User: I have a target and a nanobody meant to bind it, and I want to learn what makes a design better here. The target is the HicB-like antitoxin of toxin-antitoxin system domain-containing protein.
Target sequence: MDIISFPVLISKEGKWFVACCPMLDIATQGRTEEEVKENMADLIEEYMQDQNTEKPDWESILSTSVTMTSIPVNIRGVYRGTKTSPSITT
Starting nanobody: QVKLQESGGGLVQPGGSLRLSCASSVPLFRFIAMGWYRQAPGKQRELVAGIEMADITNYADSVKGRFTISRDDAKNTVFLQMNSLTTEDTAVYYCNAVPARPGSGYDYWGQGTQVTVSS

Structure prediction before any mutation:
Amino acid sequence: MDIISFPVLISKEGKWFVACCPMLDIATQGRTEEEVKENMADLIEEYMQDQNTEKPDWESILSTSVTMTSIPVNIRGVYRGTKTSPSITT
Amino acid sequence: QVKLQESGGGLVQPGGSLRLSCASSVPLFRFIAMGWYRQAPGKQRELVAGIEMADITNYADSVKGRFTISRDDAKNTVFLQMNSLTTEDTAVYYCNAVPARPGSGYDYWGQGTQVTVSS
């Protein structure tokens, strides 16, 4: 049994958890974090087993690194109006 | 092999309603988007309604307020509720799904179901 770990990004978007695997360009969703991880794992396994789909080279996958970082962006005119904005109490 | 099967088409009077179903042979999480297109004779196929990840929906202007797309993940099915039908809605309706994984190169399509709105 060969186990390969793939980096996965998970965000919560409303009631959904959305997962993305950037190395394979795969995205999916689920109702819980556990469910979306299971769905992503199922997708990756199905993708790897599909004989009709060209696969990335394993050496390329294993040599690829993924970095998560933060990039500052100047956001002019950000408004916190009447929506659930935090306000300074008077 | 992914298969999409439409049902629920038929003949209906103007002002009537129909509910189309699109059953998938695989769980819906294998798609990033699903939707309905229609094609009337002599016209190009046009998007009617789509449902994307996080239940983001979109509709053609001609059907807004009358049609509702929804999904039932437990049944592997997407629905199109069509209300207040007019003769302009007469077409073959196709289910479409966009795969979540790369490598297919193509969307999946159903065979189509005829909707006829006539007095």
């Amino acid at each position: 049994m060969d186990i390969i770990s793939f980096p996965v990004l998970i965000s919560k978007e409303g009631k959904w958890f959305v997962a993305c695997c950037p190395m394979l360009d795969i995205a999916t969703q689920g109702r819980t974090e556990e469910e979306v991880k299971e769905n992503m794992a199922d997708l990756i396994e199905e993708y790897m087993q599909d004989q009709n789909t060209e696969k990335p080279d394993w050496e390329s996958i294993l040599s690829t690194s993924v970095t998560m970082t933060s990039i500052p962006v100047n956001i002019r005119g950000v408004y916190r109006g009447t929506k659930t904005s935090p306000s300074i109490t008077t | 092999q992914v298969k999409l099967q439409e049902s629920g088409g038929g003949l209906v009077q103007p002002g009537g309603s129909l509910r189309l179903s699109c059953a998938s042979s695989v769980p819906l999480f294998r798609f990033i988007a699903m939707g309905w297109y229609r094609q009337a004779p002599g016209k190009q196929r046009e998007l009617v309604a789509g449902i994307e990840m996080a239940d983001i929906t979109n509709y053609a202007d001609s059907v807004k307020g009358r049609f509702t797309i929804s999904r039932d993940d437990a049944k592997n099915t997407v629905f199109l509720q069509m209300n207040s039908l007019t003769t302009e809605d007469t077409a073959v309706y196709y289910c479409n799904a966009v795969p979540a994984r790369p490598g297919s190169g193509y969307d999946y399509w159903g065979q189509g179901t005829q909707v006829t709105v006539s007095s």
How does this nanobody sit on the target?

Advisor: Numbering runs sequentially along each chain, so it may differ from antibody schemes. All three CDR loops take part. In CDR1, the binder's Phe29 packs on the target's Asn39, Asp42 and Leu43, while its backbone hydrogen-bonds to Thr28. Arg30 forms salt bridges with the target's Asp42 and Glu46, and Ile32 packs on Ala27. In CDR2, Met53 lies along the strand from Val18 to Gln29, Ala54 packs on Trp16, and Asp55 pairs with Lys15 and hydrogen-bonds to Trp16. In CDR3, Ala100 packs on Leu43, Arg101 reaches Ile26, Tyr47, Asp50 and Thr53, and Pro102 packs on Asp25 and Ile26. Structures and binding changes alike come from a computer model; no laboratory has tested them.

User: Take the mutant F29N/R30Y. What happens when both CDR1 residues change?

Advisor: The substitutions replace an aromatic ring that packs on Asn39, Asp42 and Leu43, and a positive charge that pairs with Asp42 and Glu46. Predicted binding is much weaker, so the starting design remains the baseline. The model gives no reliable placement for either new side chain. Losing the positive charge beside two target acids is a plausible contributor, but the two effects can't be separated.

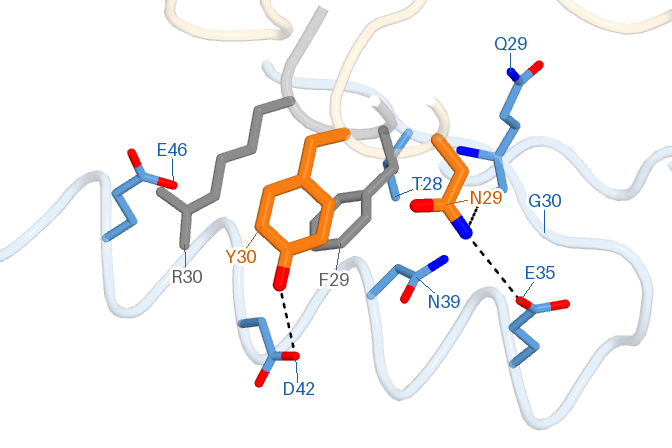
F29N and R30Y in CDR1, with the target's Asn39, Asp42 and Glu46 among the residues drawn; old side chains are gray, new ones orange and target residues blue. Dashes in these pictures mark polar contacts in a single prediction; only those that persist from model to model count as bonds in the text.

User: What about F29H/I32M, which keeps Arg30?

Advisor: Phe29 has the contacts just described, and Ile32 packs on the target's Ala27. This mutant is predicted to bind about as well as the baseline, which is therefore kept. His29 retains the backbone hydrogen bond to Thr28 and packs on Asn39 and Asp42, with new hydrogen bonds to both. Met32 has no steady contact with the target. Histidine is also aromatic, and its polarity probably suits Asn39 and Asp42, which may offset what is lost around it.

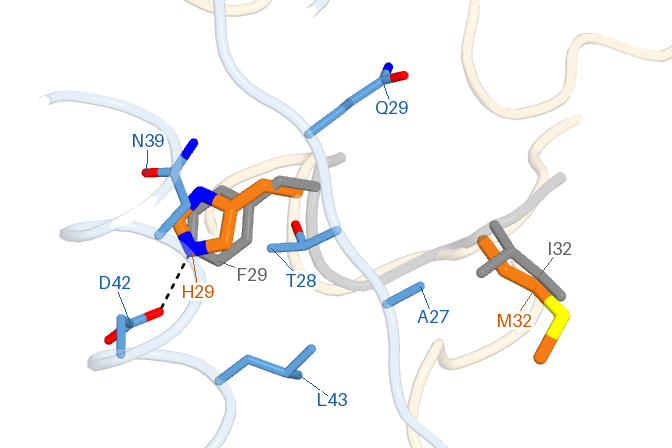
F29H and I32M, with the target's Ala27, Thr28, Asn39, Asp42 and Leu43 among the residues drawn.

User: Now CDR3. Does A100F make more of the target's Leu43?

Advisor: Ala100 is a small side chain packing on Leu43, and phenylalanine offers far more surface. Even so, the substitution is predicted to diminish binding greatly, and the baseline is unchanged. Phe100 has no dependable position in the model. A likely reason is size: the space that accepts a methyl group may not accommodate a ring.

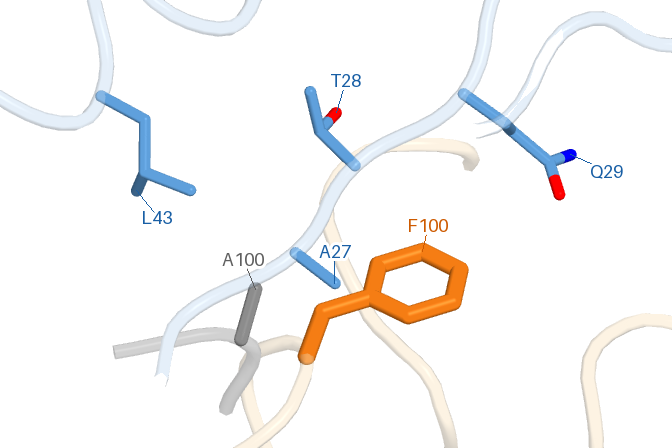
A100F beside the target's Leu43, with Ala27, Thr28 and Gln29 also drawn.

User: Back in CDR1, suppose position 29 stays greasy: F29I/R30Y?

Advisor: Here isoleucine takes over from the ring on Asn39, Asp42 and Leu43, and tyrosine again takes over from the arginine facing Asp42 and Glu46. Predicted binding drops sharply, so the baseline stands. Neither new residue is placed with confidence. The loss of positive charge may again contribute, though this pair doesn't show how much each substitution matters.

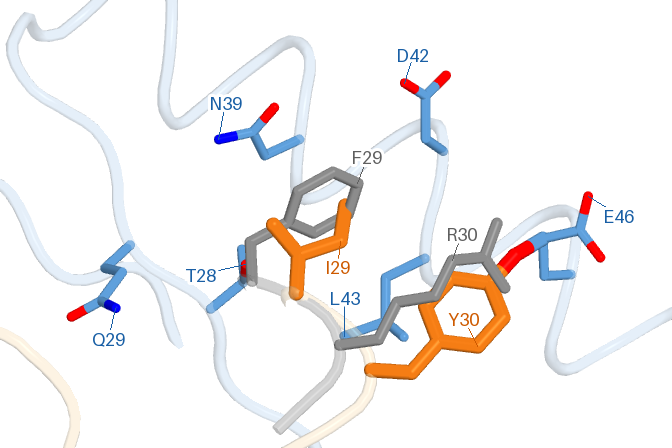
F29I and R30Y, with the target's Asn39, Asp42, Leu43 and Glu46 among the residues drawn.

User: And D55I/R101F, one substitution in CDR2 and one in CDR3?

Advisor: Asp55 forms a salt bridge with the target's Lys15 and hydrogen-bonds to Trp16. Arg101 packs on Ile26 and Tyr47, forms a salt bridge with Asp50 and hydrogen-bonds to Thr53. The mutant is predicted to bind more weakly, and the baseline carries on. No trustworthy contacts emerge for Ile55 or Phe101. Both replacements are uncharged and unable to hydrogen-bond through their side chains, which probably costs something at these polar sites, but the blame can't be divided.

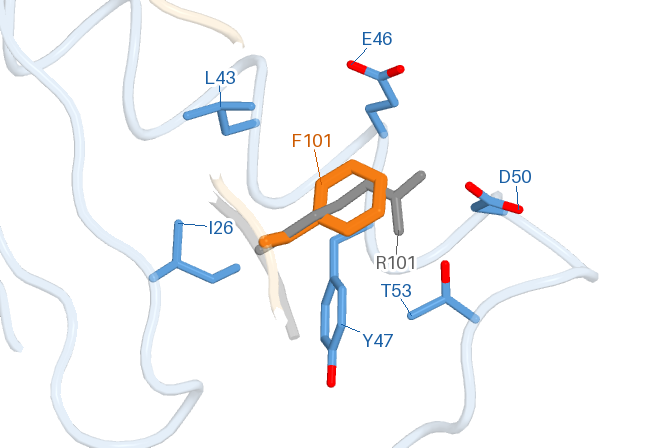
R101F in CDR3, with the target's Ile26, Tyr47, Asp50 and Thr53 among the residues drawn.

User: Let's isolate position 29. What does F29V do alone?

Advisor: Valine is still hydrophobic but smaller than phenylalanine and has no ring to lay against Asn39, Asp42 and Leu43. On its own, this substitution leaves predicted binding much weaker, and the baseline doesn't move. The model can't settle where Val29 goes. The missing aromatic surface is the likeliest explanation.

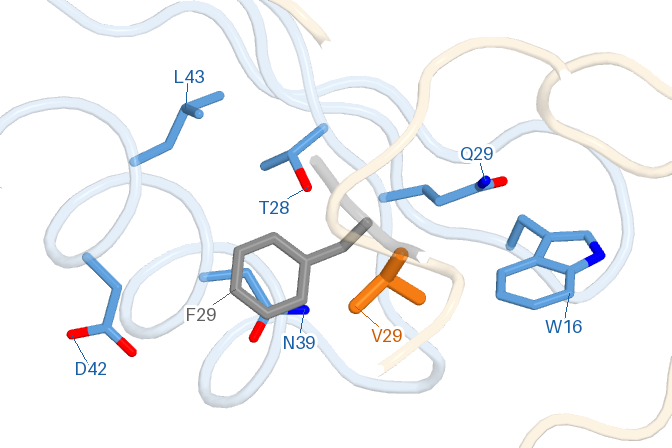
F29V, with the target's Thr28, Asn39, Asp42 and Leu43 among the residues drawn.

User: Could an aromatic residue work in CDR2 instead, as in D55F/G103T?

Advisor: Asp55 is the partner of Lys15 and Trp16, while Gly103 in CDR3 makes only marginal contact with the target's Thr53. The pair is predicted to diminish binding by a wide margin, so the baseline is retained. Neither Phe55 nor Thr103 has a clear pose. Removing the negative charge near Lys15 may hurt, but the change at position 103 could also play a part.

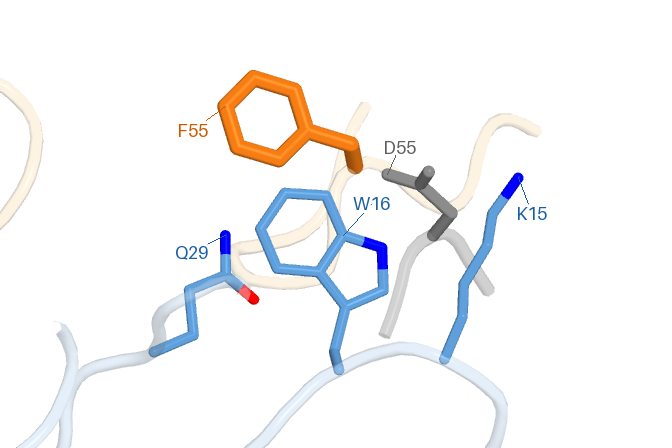
D55F in CDR2, with the target's Lys15, Trp16 and Gln29 drawn.

User: What if the shape of Asp55 is kept and only its charge goes, with D55N?

Advisor: Asparagine is nearly the same size as aspartate and still polar, but neutral, so it can't form the salt bridge with Lys15. Predicted binding is far weaker for this single substitution, and the baseline holds its place. Asn55 has no well-defined contacts. Because size barely changes, the lost negative charge is the natural suspect.

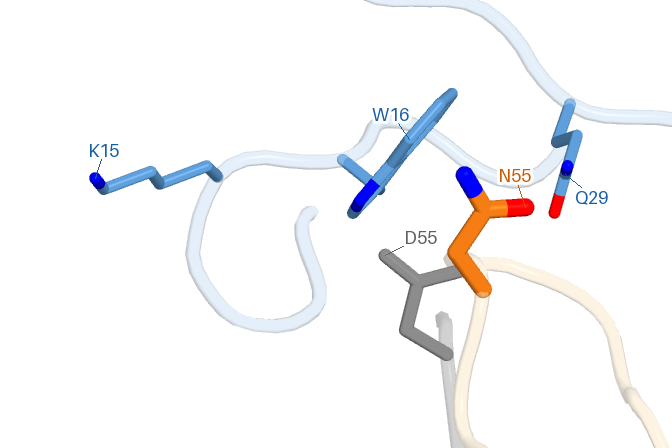
D55N, with the target's Lys15, Trp16 and Gln29 drawn.

User: Returning to Phe29, is a long, flexible side chain enough? Try F29M.

Advisor: Methionine offers hydrophobic reach towards Asn39, Asp42 and Leu43 but no aromatic ring. The model expects a large loss of binding, leaving the baseline in place. Met29 is not confidently positioned. As with valine, hydrophobic character without a ring seems insufficient.

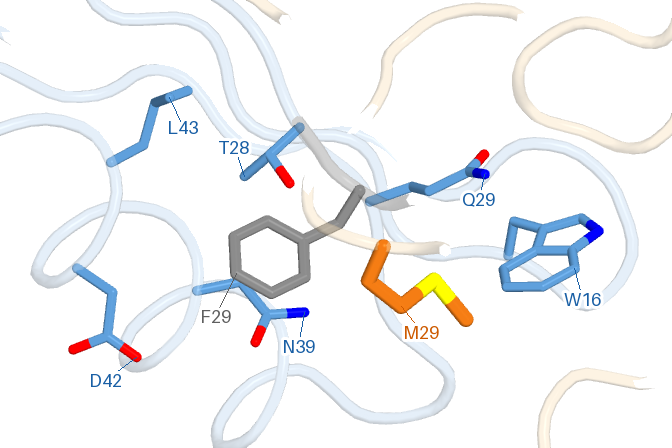
F29M, with the target's Thr28, Asn39, Asp42 and Leu43 among the residues drawn.

User: Next, Pro102. What does P102M change?

Advisor: Pro102 packs on the target's Asp25 and Ile26. Methionine is longer and more flexible. Predicted binding is weaker, though the fall is less severe than for F29M, and the baseline stays. No firm contacts can be assigned to Met102. Proline's rigidity may help hold this part of CDR3 in shape.

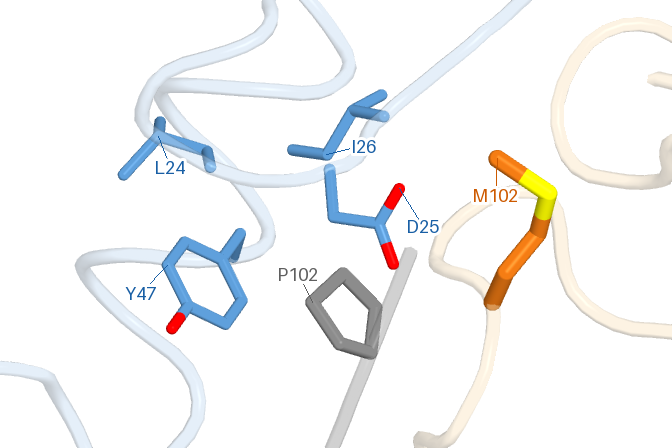
P102M laid onto the earlier design's pose, with the target's Leu24, Asp25, Ile26 and Tyr47 drawn.

User: Would a charged residue there do better, as in P102D?

Advisor: This substitution puts a negative charge where proline packs on Asp25 and Ile26. It too is predicted to diminish binding, and the baseline goes forward unaltered. Asp102 lacks a dependable pose. Its charge probably sits poorly near the target's own Asp25.

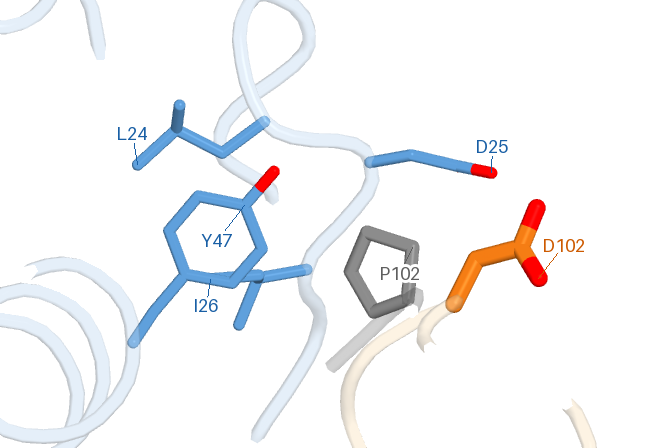
P102D, with the target's Leu24, Asp25, Ile26 and Tyr47 drawn.

User: Now R30K/R101Y, which alters both arginines at once?

Advisor: Arg30 pairs with Asp42 and Glu46. Arg101 pairs with Asp50, hydrogen-bonds to Thr53 and packs on Ile26 and Tyr47. Predicted binding is much stronger, and this mutant becomes the new baseline. Lys30 keeps a salt bridge with Glu46 and packs on Leu43. Tyr101 packs on Ile26, Glu46, Tyr47 and Thr53 and hydrogen-bonds to Asp50. Tyrosine's mix of ring and hydroxyl plausibly suits this mixed surface, but the gain belongs to the pair until the two are tested apart.

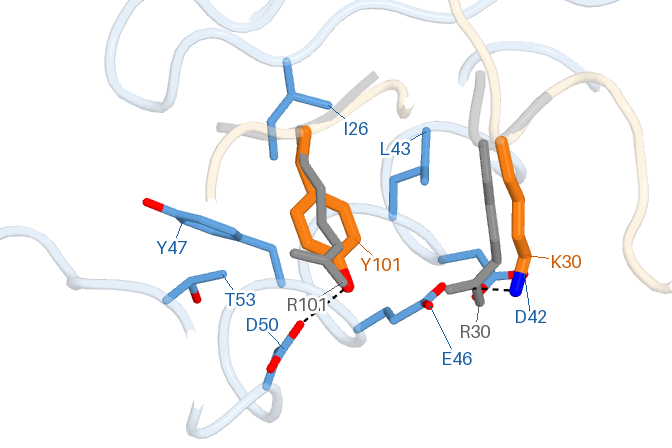
R30K and R101Y, with the target's Leu43, Glu46, Tyr47, Asp50 and Thr53 among the residues drawn.

User: On that new baseline, how does F29Q/P102I fare?

Advisor: Phe29 has its familiar contacts with Asn39, Asp42 and Leu43, and Pro102 now packs on Asp25 and Tyr47. The mutant is predicted to bind far more weakly, so the R30K/R101Y design remains the baseline. Neither Gln29 nor Ile102 is placed reliably. Glutamine is polar but not aromatic, which may explain part of the loss; the share due to Ile102 is unknown.

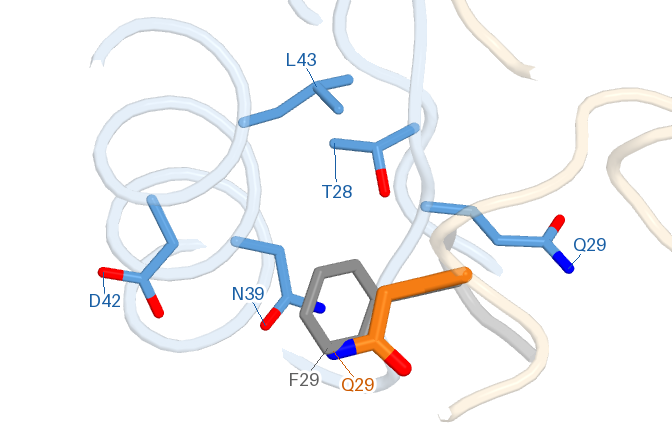
F29Q in CDR1, with the target's Thr28, Asn39, Asp42 and Leu43 among the residues drawn.

User: Does D55W gain by stacking against the target's Trp16?

Advisor: Asp55 still bridges to Lys15 and hydrogen-bonds to Trp16, and tryptophan would trade that for a large ring. Binding is predicted to be much weaker, and the baseline is kept. Trp55 does pack on Glu13, Trp16 and Val18, yet the neighboring Ala54 loses its backbone hydrogen bond to Gln29 and Met53 no longer packs on Ala27. The extra packing apparently doesn't repay the lost charge and the disturbed neighbors.

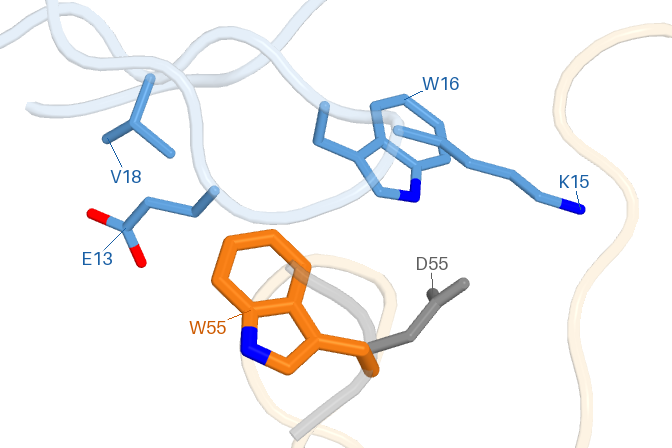
D55W, with the target's Glu13, Lys15, Trp16 and Val18 drawn.

User: Position 30 is now lysine. What does K30Y do by itself?

Advisor: Lys30 packs on the target's Leu43 and forms a salt bridge with Glu46. Changing it to tyrosine makes predicted binding weaker, so the baseline keeps its lysine. Tyr30 hydrogen-bonds to Asp42 and packs on Leu43 and Glu46, so contact isn't lacking. The missing positive charge beside these acids is the probable cost.

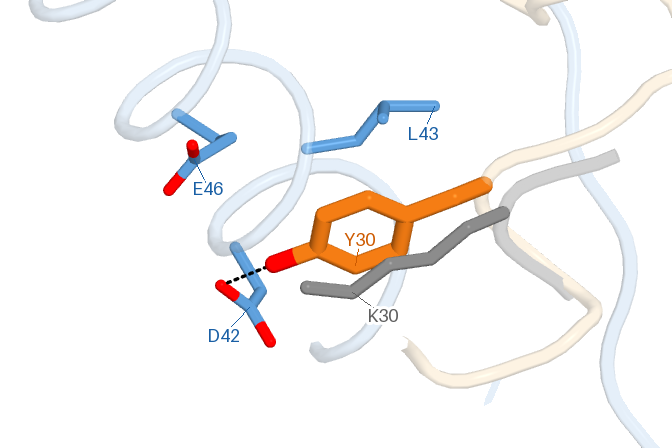
K30Y, with the target's Asp42, Leu43 and Glu46 drawn.

User: And M53L in CDR2?

Advisor: Met53 packs on the target's Val18, Ala27, Thr28 and Gln29. Leucine is also hydrophobic, but branched and shorter. Predicted binding is stronger, and this mutant replaces the baseline. Leu53 still packs on Ala27, Thr28 and Gln29 but gives up Val18, while Tyr101 gains packing on Asp50. These contacts don't clearly explain the improvement.

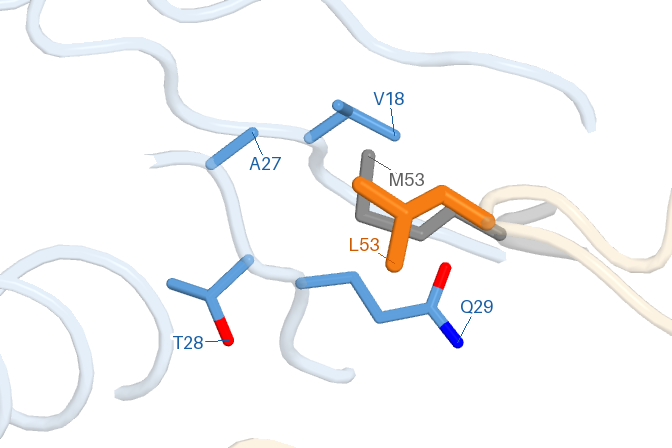
M53L, with the target's Val18, Ala27, Thr28 and Gln29 drawn.

User: So which design comes out best, and what should I take from all this?

Advisor: The best is the last baseline, which carries R30K, R101Y and M53L. Its predicted binding is much stronger than the starting design's, though the modelled interface is only moderately confident.
Final nanobody: QVKLQESGGGLVQPGGSLRLSCASSVPLFKFIAMGWYRQAPGKQRELVAGIELADITNYADSVKGRFTISRDDAKNTVFLQMNSLTTEDTAVYYCNAVPAYPGSGYDYWGQGTQVTVSS

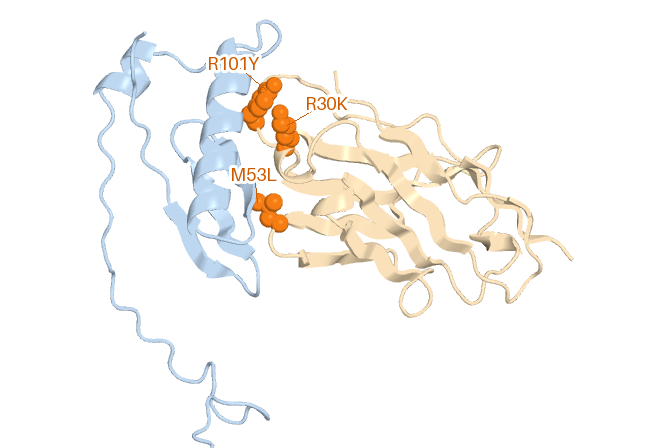
The whole final complex, with the target pale blue, the binder pale orange and the side chains that differ from the start shown as orange spheres.

The predictions favor an aromatic side chain at position 29, against the target's Asn39, Asp42 and Leu43. Phenylalanine serves best overall and histidine roughly matches it alongside I32M, whereas valine and methionine each fail alone. Position 30 calls for positive charge near Asp42 and Glu46: tyrosine is worse than lysine there even with good contacts, but lysine and arginine are never compared in isolation.

In CDR2, keep Asp55, which faces Trp16 with Lys15 nearby; neither neutral asparagine nor bulky tryptophan replaces it. Position 53 wants a hydrophobic side chain along Ala27, Thr28 and Gln29, with leucine favored over methionine.

In CDR3, keep position 100 small beside Leu43, and keep Pro102 near Asp25, since methionine and aspartate both weaken predicted binding. Tyrosine at 101 looks well suited to Ile26, Tyr47 and Asp50, although its benefit arrives together with R30K. Above all, avoid giving up well-placed charge or aromatic surface merely to gain bulk: on this target, more contact doesn't reliably mean stronger predicted binding.